A glutamate on a helix of the target, a response regulator from Anaerolineales, sits between an arginine and a hydrophobic patch, close to an exposed strand. The binder is a nanobody modelled against this surface, mainly through its CDR3 loop.

Target sequence: MSLNTQSTILIVEDDPVIRGIIELNLVDEGYDVLSAEDGLEGVRAATEKQPGIILMDMRLPNITGWEATRRLKARRETSSIPIIALTAQSTSKDLRRCFDAGCDAFMTKPIQFAQLFTKIEMLLNRSANLIE

Starting nanobody: EVQLQASGGGLVQAGGSLRLSCAASGSIDYIKAMAWYRQSPGKERELVAKSMGPLNIYADSVKGRFTISNDAAKNTVDLQMNSLKPEDTAVYYCNAVHVQPLTGYRRTRRVWGQGTQVTVSS

Predicted starting complex, target first:
């Protein structure tokens, strides 16, 4: 069940298998999907396409997902875009690092898509309300 | 950009057969999956069949009666509908999952064709 069938989601993930699985599940749920394979291209895609939400893997080539998140949150044109961190672990250190970089939520891998869709819907609804 | 053209609908007696066809125009290298949905009056649109590479998926209500097939050379997906029942009456829609490569990233989205009416008389 989705309230935003036309919302665009950006995935930043360097593993092509993980990226493809997330892409397929999001498209099947009714989202338009942008996919980038490193942090620099993720920042560029977010700036150029202004997605409604970003799924950001924290371990990326070129720049890390932490650094990509920090850059996006530091710029006015992208700072309001919600970012869900994708992480291998949910230790208190990892969680602190995510929120210090500016992430709005996190998901551990392997991804449980029902939970992911719930988080996406919550964040998209909050962003839509704030923008109005 | 990809456009979808659906054809083959019509009126048929119960027990009869129809073949729907959906043709994609545009870039043939950028279509990942094609599917048929249907919508009966007063109901939500539901998946009938999906073709994704070698994998075909069917709704329980049509298994054994409907066959989806694709022709990658023509960028078409057909739905052979046999043993039709009055409850198969609906507007049938095709769609495609289209992948657009961009510099450094890609966009994937679902594109819908126009509906074609299938009416099965008792």
């Amino acid at each position: 069940m989705s309230l935003n069938t036309q919302s665009t989601i950006l995935i930043v993930e360097d593993d092509p298998v993980i990226r493809g699985i997330i892409e397929l599940n999001l498209v099947d749920e009714g989202y338009d999907v942008l996919s980038a394979e490193d942090g620099l291209e993720g920042v560029r895609a977010a700036t150029e396409k202004q997605p409604g939400i970003i799924l950001m893997d924290m371990r990326l080539p070129n720049i890390t997902g932490w650094e990509a998140t920090r850059r996006l949150k530091a710029r006015r044109e992208t700072s309001s875009i919600p970012i869900i961190a994708l992480t291998a672990q949910s230790t208190s250190k990892d969680l602190r690092r995510c929120f210090d970089a500016g992430c709005d939520a996190f998901m551990t891998k392997p991804i449980q898509f029902a939970q992911l869709f719930t988080k996406i819907e919550m964040l998209l609804n909050r962003s839509a309300n704030l923008i109005e | 950009e990809v456009q979808l053209q659906a054809s083959g609908g019509g009126l048929v007696q119960a027990g009869g057969s129809l073949r729907l066809s959906c043709a994609a125009s545009g870039s043939i290298d950028y279509i990942k999956a094609m599917a048929w949905y249907r919508q009966s009056p007063g109901k939500e649109r539901e998946l009938v069949a999906k073709s994704m590479g070698p994998l075909n998926i069917y709704a329980d209500s049509v298994k054994g009666r409907f066959t989806i097939s694709n022709d990658a050379a023509k960028n078409t997906v057909d739905l052979q509908m046999n043993s039709l029942k009055p409850e198969d009456t609906a507007v049938y829609y095709c769609n495609a999952v289209h992948v657009q490569p961009l510099t450094g990233y890609r966009r994937t989205r679902r594109v819908w064709g126009q509906g074609t009416q299938v009416t099965v008389s008792s």

Residues are numbered sequentially along each chain, not by an antibody scheme. Every structure and outcome here is a computer prediction, and none comes from an experiment. Each step alters the parent, meaning the best design so far.

## Step 1: G104E/R109N

Q: The binder's G104 lightly brushes target A36, E41 and R44, while its R109 rests against target D32. What does G104E/R109N do?

A: The pair is predicted to be very damaging, and the parent stays. No reliable binding arrangement emerges. Glutamate may be crowded or repelled near target E41, though the two changes are not separated here.

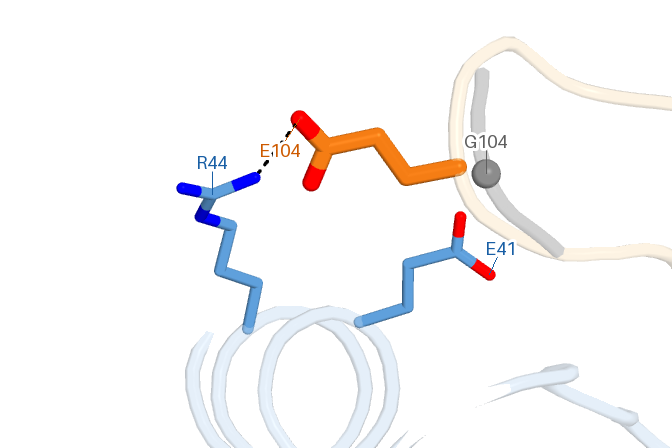
G104E is shown near target E41 and R44, with the old side chain gray, the new one orange and target residues blue. In every panel, a dashed line is a polar contact in that particular model; the description keeps to bonds found in a majority of the models.

## Step 2: R107H/R110S

Q: Binder R107 forms a salt bridge with target D32 and touches L34, and binder R110 pairs with target D28. How does R107H/R110S fare?

A: It is predicted to be tolerated, without gain, so the parent remains. H107 still meets target L34, and S110 only grazes V27. Both salt bridges disappear, suggesting that neither is essential.

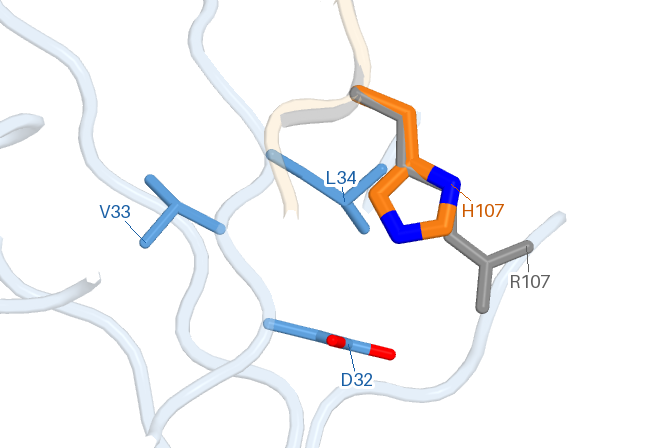
R107H is shown beside target D32, V33 and L34.

## Step 3: T103G/R110S

Q: Binder T103 makes a backbone hydrogen bond to target R44, and R110 has its salt bridge to target D28. What follows from T103G/R110S?

A: This is expected to help, and it becomes the parent. G103 and S110 only skim target R44 and V27, respectively, while binder R106 gains a hydrogen bond to target S35. Glycine may let the loop settle differently, but neither change is tested alone.

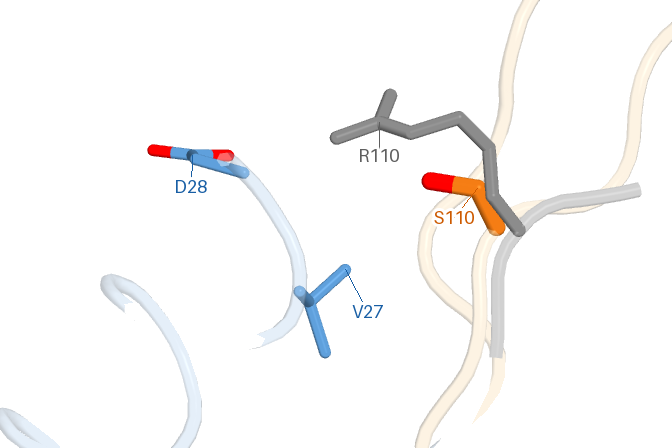
R110S appears with target V27 and D28.

## Step 4: K50M/L102R

Q: In the binder's CDR2, K50 pairs with target D28, while L102 in CDR3 sits at the fringe of target L34, R44 and K49. What is the effect of K50M/L102R?

A: The predicted effect is strongly negative, and the variant cannot be placed with confidence. Methionine cannot form the salt bridge, and arginine brings positive charge toward two basic target residues. Either could be responsible.

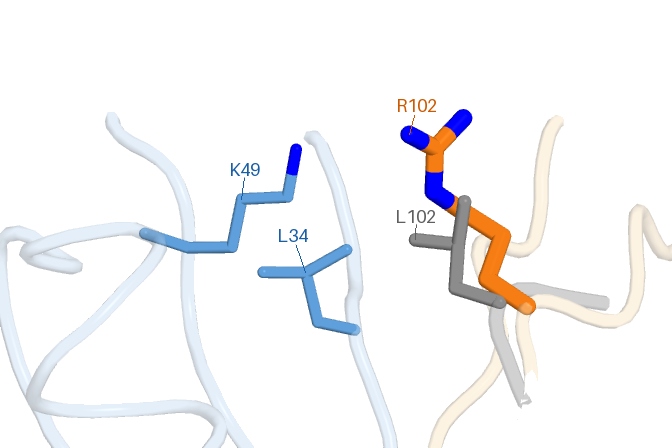
L102R is drawn with target L34 and K49.

## Step 5: V97Y/R107P

Q: Binder V97 lies against target V27, and R107 engages target D32 and L34. What happens with V97Y/R107P?

A: These changes are expected to hurt badly, leaving no dependable model of the complex. Tyrosine may be too large for its spot, or proline may distort the stretch of CDR3 that pairs with the target's strand.

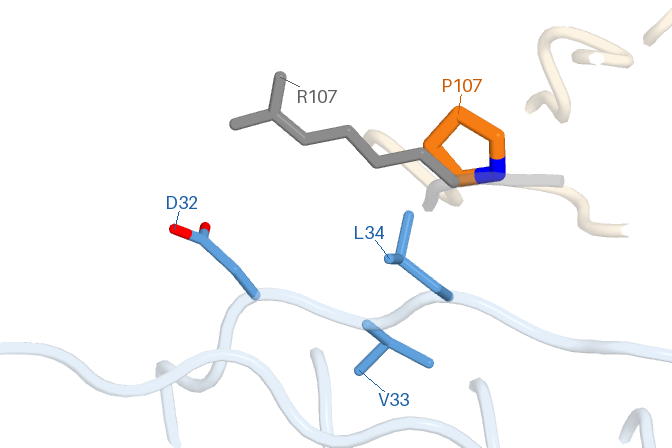
R107P is shown alongside target D32, V33 and L34.

## Step 6: G103Q/R107Y

Q: The binder's G103 hardly reaches target R44, and its R107 bridges to target D32 while touching L34. How does G103Q/R107Y compare?

A: It is predicted to be harmful. Q103 makes a backbone hydrogen bond to target R44, and Y107 hydrogen-bonds to D32 and retains L34. However, binder R106 loses its added bond to target S35, so a shift in the loop may outweigh the new contacts.

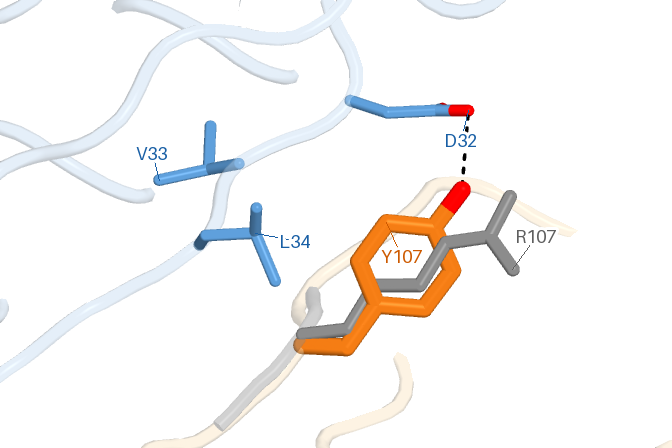
R107Y appears next to target D32, V33 and L34.

## Step 7: M52I/R109N

Q: Binder M52, in CDR2, contacts target L24, and R109 leans on target D32. What comes of M52I/R109N?

A: The pair is predicted to be harmless but no improvement, and is not kept. I52 and N109 hold the same contacts. Another aliphatic side chain apparently serves at 52, and the tolerance of R109N points toward G104E as the problem in step 1.

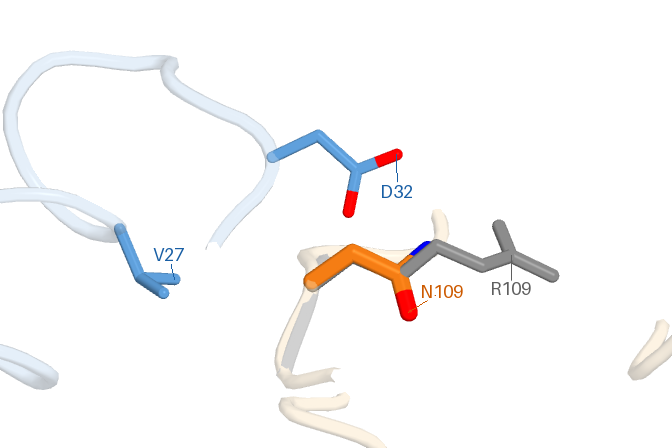
R109N is drawn near target V27 and D32.

## Step 8: L102E/G104S

Q: Binder L102 makes glancing contact with target L34, R44 and K49, as G104 does with target A36, E41 and R44. What does L102E/G104S bring?

A: The predicted effect is negative. E102 gains a salt bridge to target K49, as binder R109 does to D32, and S104 just brushes E41. Yet binder Y105 loses target A36, and R106 loses a hydrogen bond to S35. The new charge pairs may come at the cost of the loop's fit.

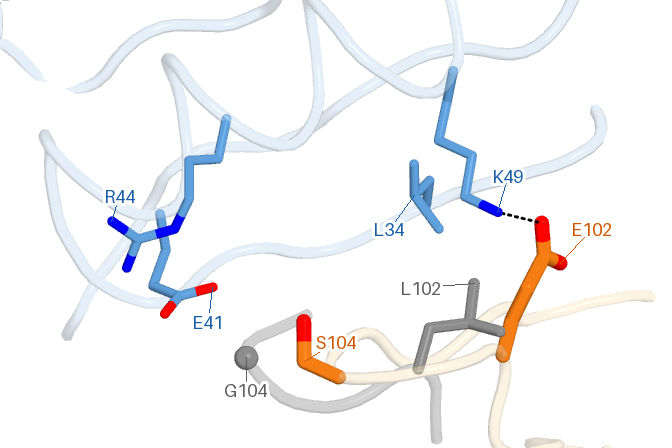
L102E/G104S is shown with target L34, E41, R44 and K49.

## Step 9: G104S/R109K

Q: With binder G104 close to target A36, E41 and R44, and R109 against target D32, what does G104S/R109K do?

A: It is expected to hurt, even though S104 hydrogen-bonds to target E41 and K109 still touches D32. The contacts do not explain this. Since steps 8 and 9 share G104S, the loop may need glycine's small size or backbone freedom.

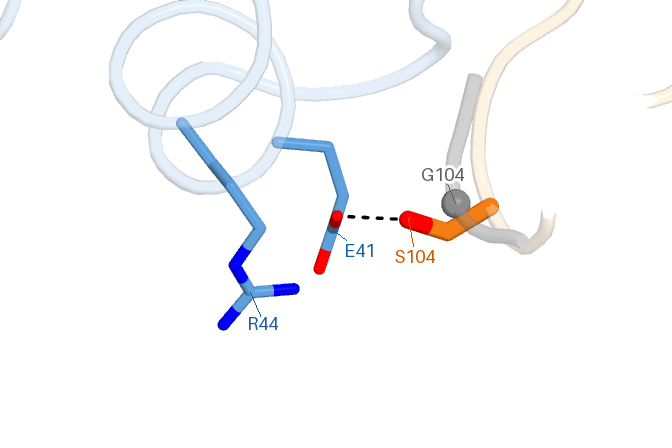
G104S appears beside target E41 and R44.

## Step 10: G103F/R106Y

Q: Binder G103 grazes target R44. Binder R106 pairs with target E23, hydrogen-bonds to S35 and lies near the like-charged R19. How does G103F/R106Y turn out?

A: The predicted effect is neutral, so the parent stands. F103 makes a backbone hydrogen bond to target R44. Y106 hydrogen-bonds to target R19 and E23 and keeps the backbone link to S35, perhaps offsetting the lost salt bridge by also removing a repulsion.

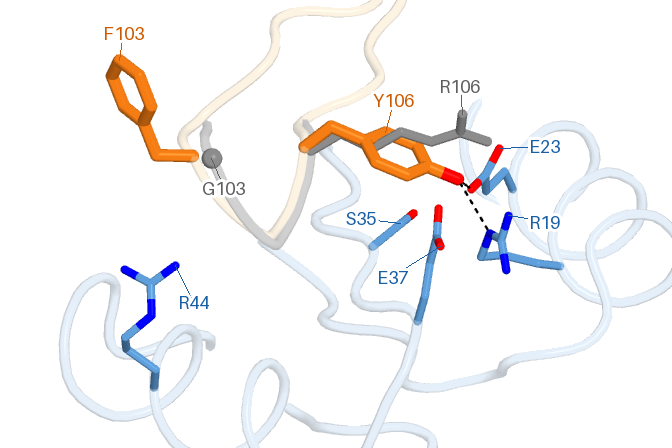
G103F/R106Y is drawn among target R19, E23, S35, E37 and R44.

## Step 11: Y105L/S110Y

Q: Binder Y105 nestles among target L34, A36, R44, A45 and K49 and hydrogen-bonds to E48, while S110 skims target V27. What results from Y105L/S110Y?

A: This combination is predicted to be very harmful. L105 retains only target A36, A45 and K49, although Y110 meets V27 and hydrogen-bonds to D28. Among other losses, binder K32 gives up its salt bridge to target E23. Losing tyrosine's ring and hydroxyl at 105 is a plausible cause, but bulk at 110 may contribute.

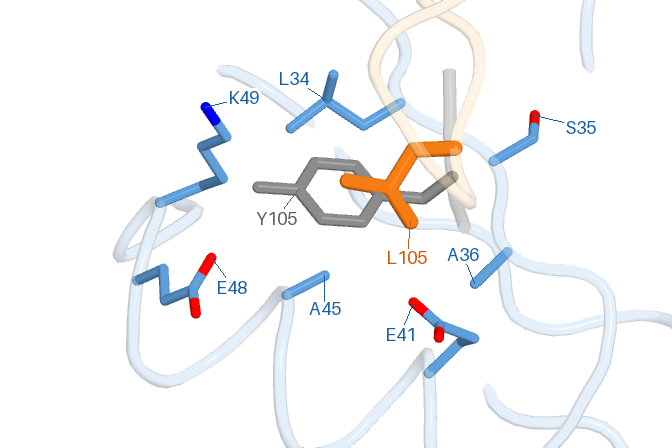
Y105L is shown amid target L34, S35, A36, E41, A45, E48 and K49.

## Step 12: M52Y/T108K

Q: Binder M52 touches target L24, and T108 sits against target V27 while bonding backbone to backbone with V33. What about M52Y/T108K?

A: A large negative effect is predicted, with no trustworthy placement of the binder. Lysine may not fit where the backbones meet, or tyrosine may crowd target L24.

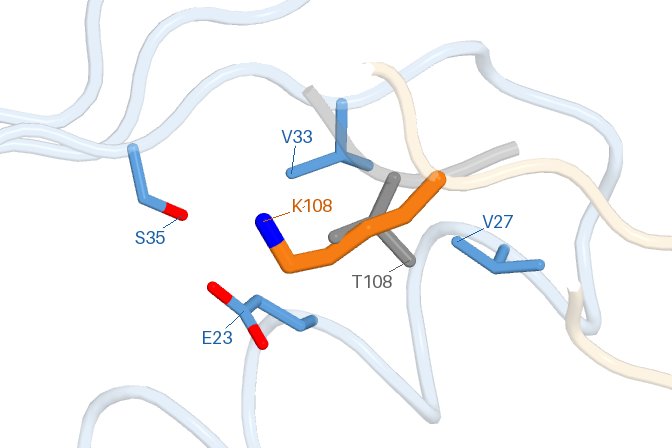
T108K appears with target E23, V27, V33 and S35.

## Step 13: G104E/T108R

Q: Binder G104 borders target A36, E41 and R44, and T108 contacts target V27 and the backbone of V33. Where does G104E/T108R lead?

A: It is predicted to be severely damaging, and the complex is too uncertain to yield contacts. Arginine may be too long for position 108, but G104E, also present in step 1, could account for the result alone.

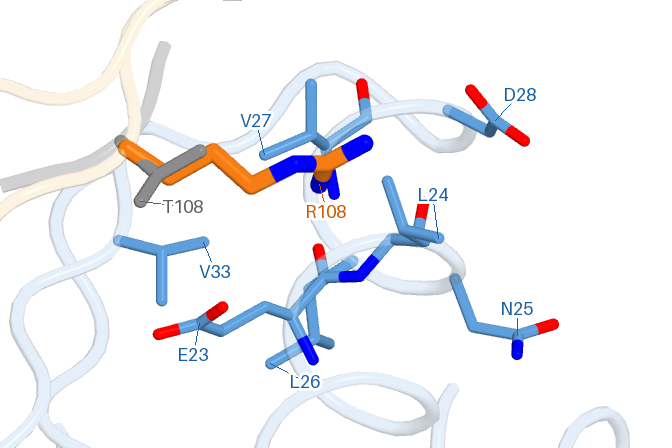
T108R is shown with target E23, L24, N25, L26, V27, D28 and V33, with the variant laid onto the parent's pose.

## Step 14: K32L/T108A

Q: In the binder's CDR1, K32 forms a salt bridge with target E23 and touches L24. Binder T108 meets target V27 and the V33 backbone. What does K32L/T108A do?

A: It is predicted to be advantageous and becomes the parent. L32 lies against target E23 and L24, and A108 fits against E23 and V33 with the backbone bond intact. Binder A33 and V97 also reach target L24, although Y105 loses target L34 and R109 loses target D32. Closer nonpolar packing may explain the gain, which belongs to the pair.

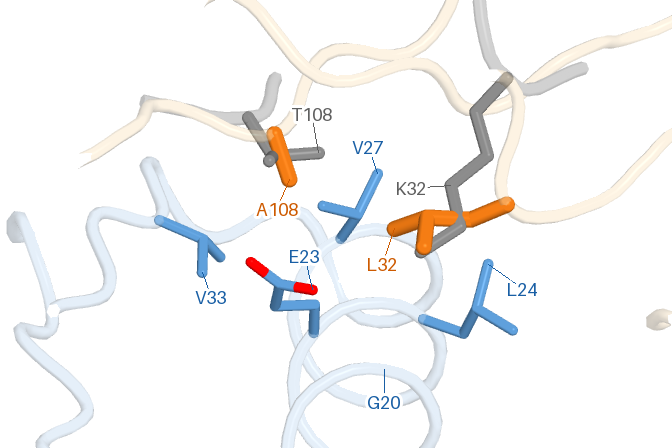
K32L/T108A is drawn with target G20, E23, L24, V27 and V33.

## Step 15: A33S/A108T

Q: Binder A33 contacts target L24, and A108 adjoins target E23 and V33. How does A33S/A108T fare?

A: The changes are expected to hurt greatly. T108 hydrogen-bonds to target E23 and touches V27, but S33 scarcely reaches target L24, and binder L32 loses E23. Larger, more polar side chains may disturb a snug fit at either position.

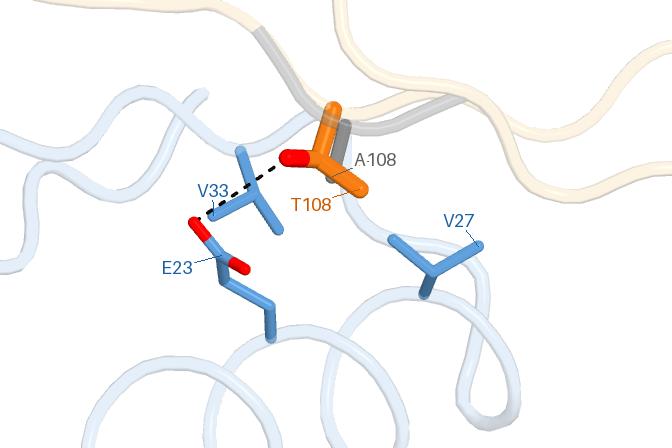
A108T appears beside target E23, V27 and V33.

## Step 16: L32F/R106Q

Q: Binder L32 rests on target E23 and L24, while R106, near target R19, pairs with E23 and bonds to S35. What follows from L32F/R106Q?

A: The predicted effect is strongly negative. F32 touches only target L24, and Q106 keeps the S35 backbone link but trades the E23 salt bridge for a hydrogen bond. Binder A33 and V97 both lose target L24. Because step 10 tolerates losing that salt bridge, phenylalanine's bulk is a reasonable suspect, though glutamine may share the blame.

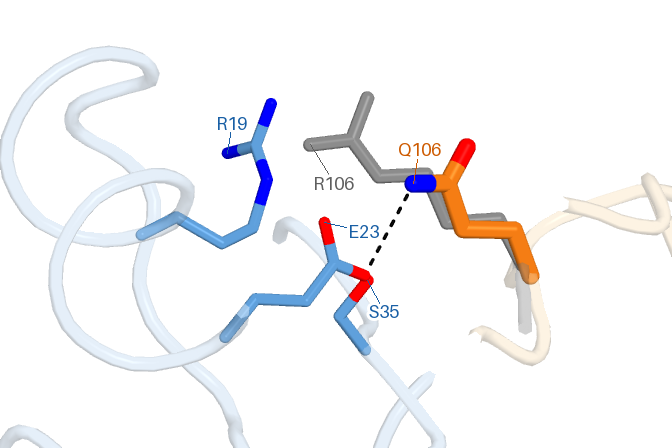
R106Q is shown with target R19, E23 and S35.

## What the target wants

The best design comes from step 14. It carries K32L/T103G/T108A/R110S, a set predicted to be highly advantageous over the start, and its interface is modelled with confidence.

Final nanobody: EVQLQASGGGLVQAGGSLRLSCAASGSIDYILAMAWYRQSPGKERELVAKSMGPLNIYADSVKGRFTISNDAAKNTVDLQMNSLKPEDTAVYYCNAVHVQPLGGYRRARSVWGQGTQVTVSS

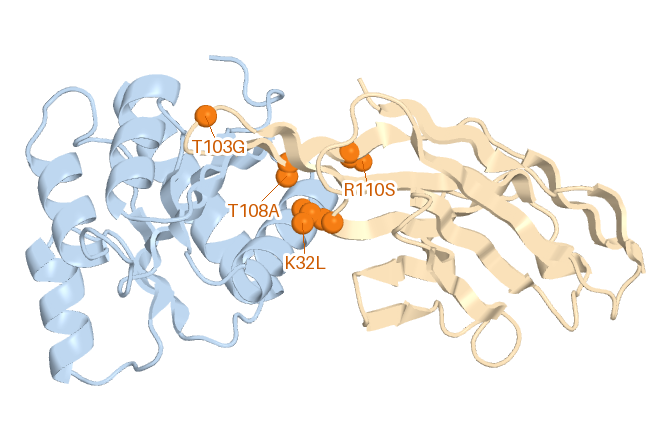
The whole final complex is shown with the target pale blue, the binder pale orange and side chains that differ from the start as orange spheres.

The predictions favor a CDR3 whose backbone pairs with target S35 and V33 through binder positions 106 and 108. They favor tyrosine at 105, lying against target A36, A45 and K49 and bonding to E48. At 106, arginine or tyrosine can engage target E23. Around target L24 and V27, they favor modest nonpolar binder side chains: L32, A33, V97 and methionine or isoleucine at 52, with a small A108 nearby. The best design also has glycines at 103 and 104 and a salt bridge from K50 to target D28, while its arginines at 107 and 109 appear replaceable.

Because the changes come in pairs, the cautions are inferences. The predictions disfavor replacing binder G104 or Y105, long charged side chains at 108, proline at 107, and aromatic bulk at 32, 52 or 97. Added hydrogen bonds and salt bridges appear to count for less than preserving the close fit.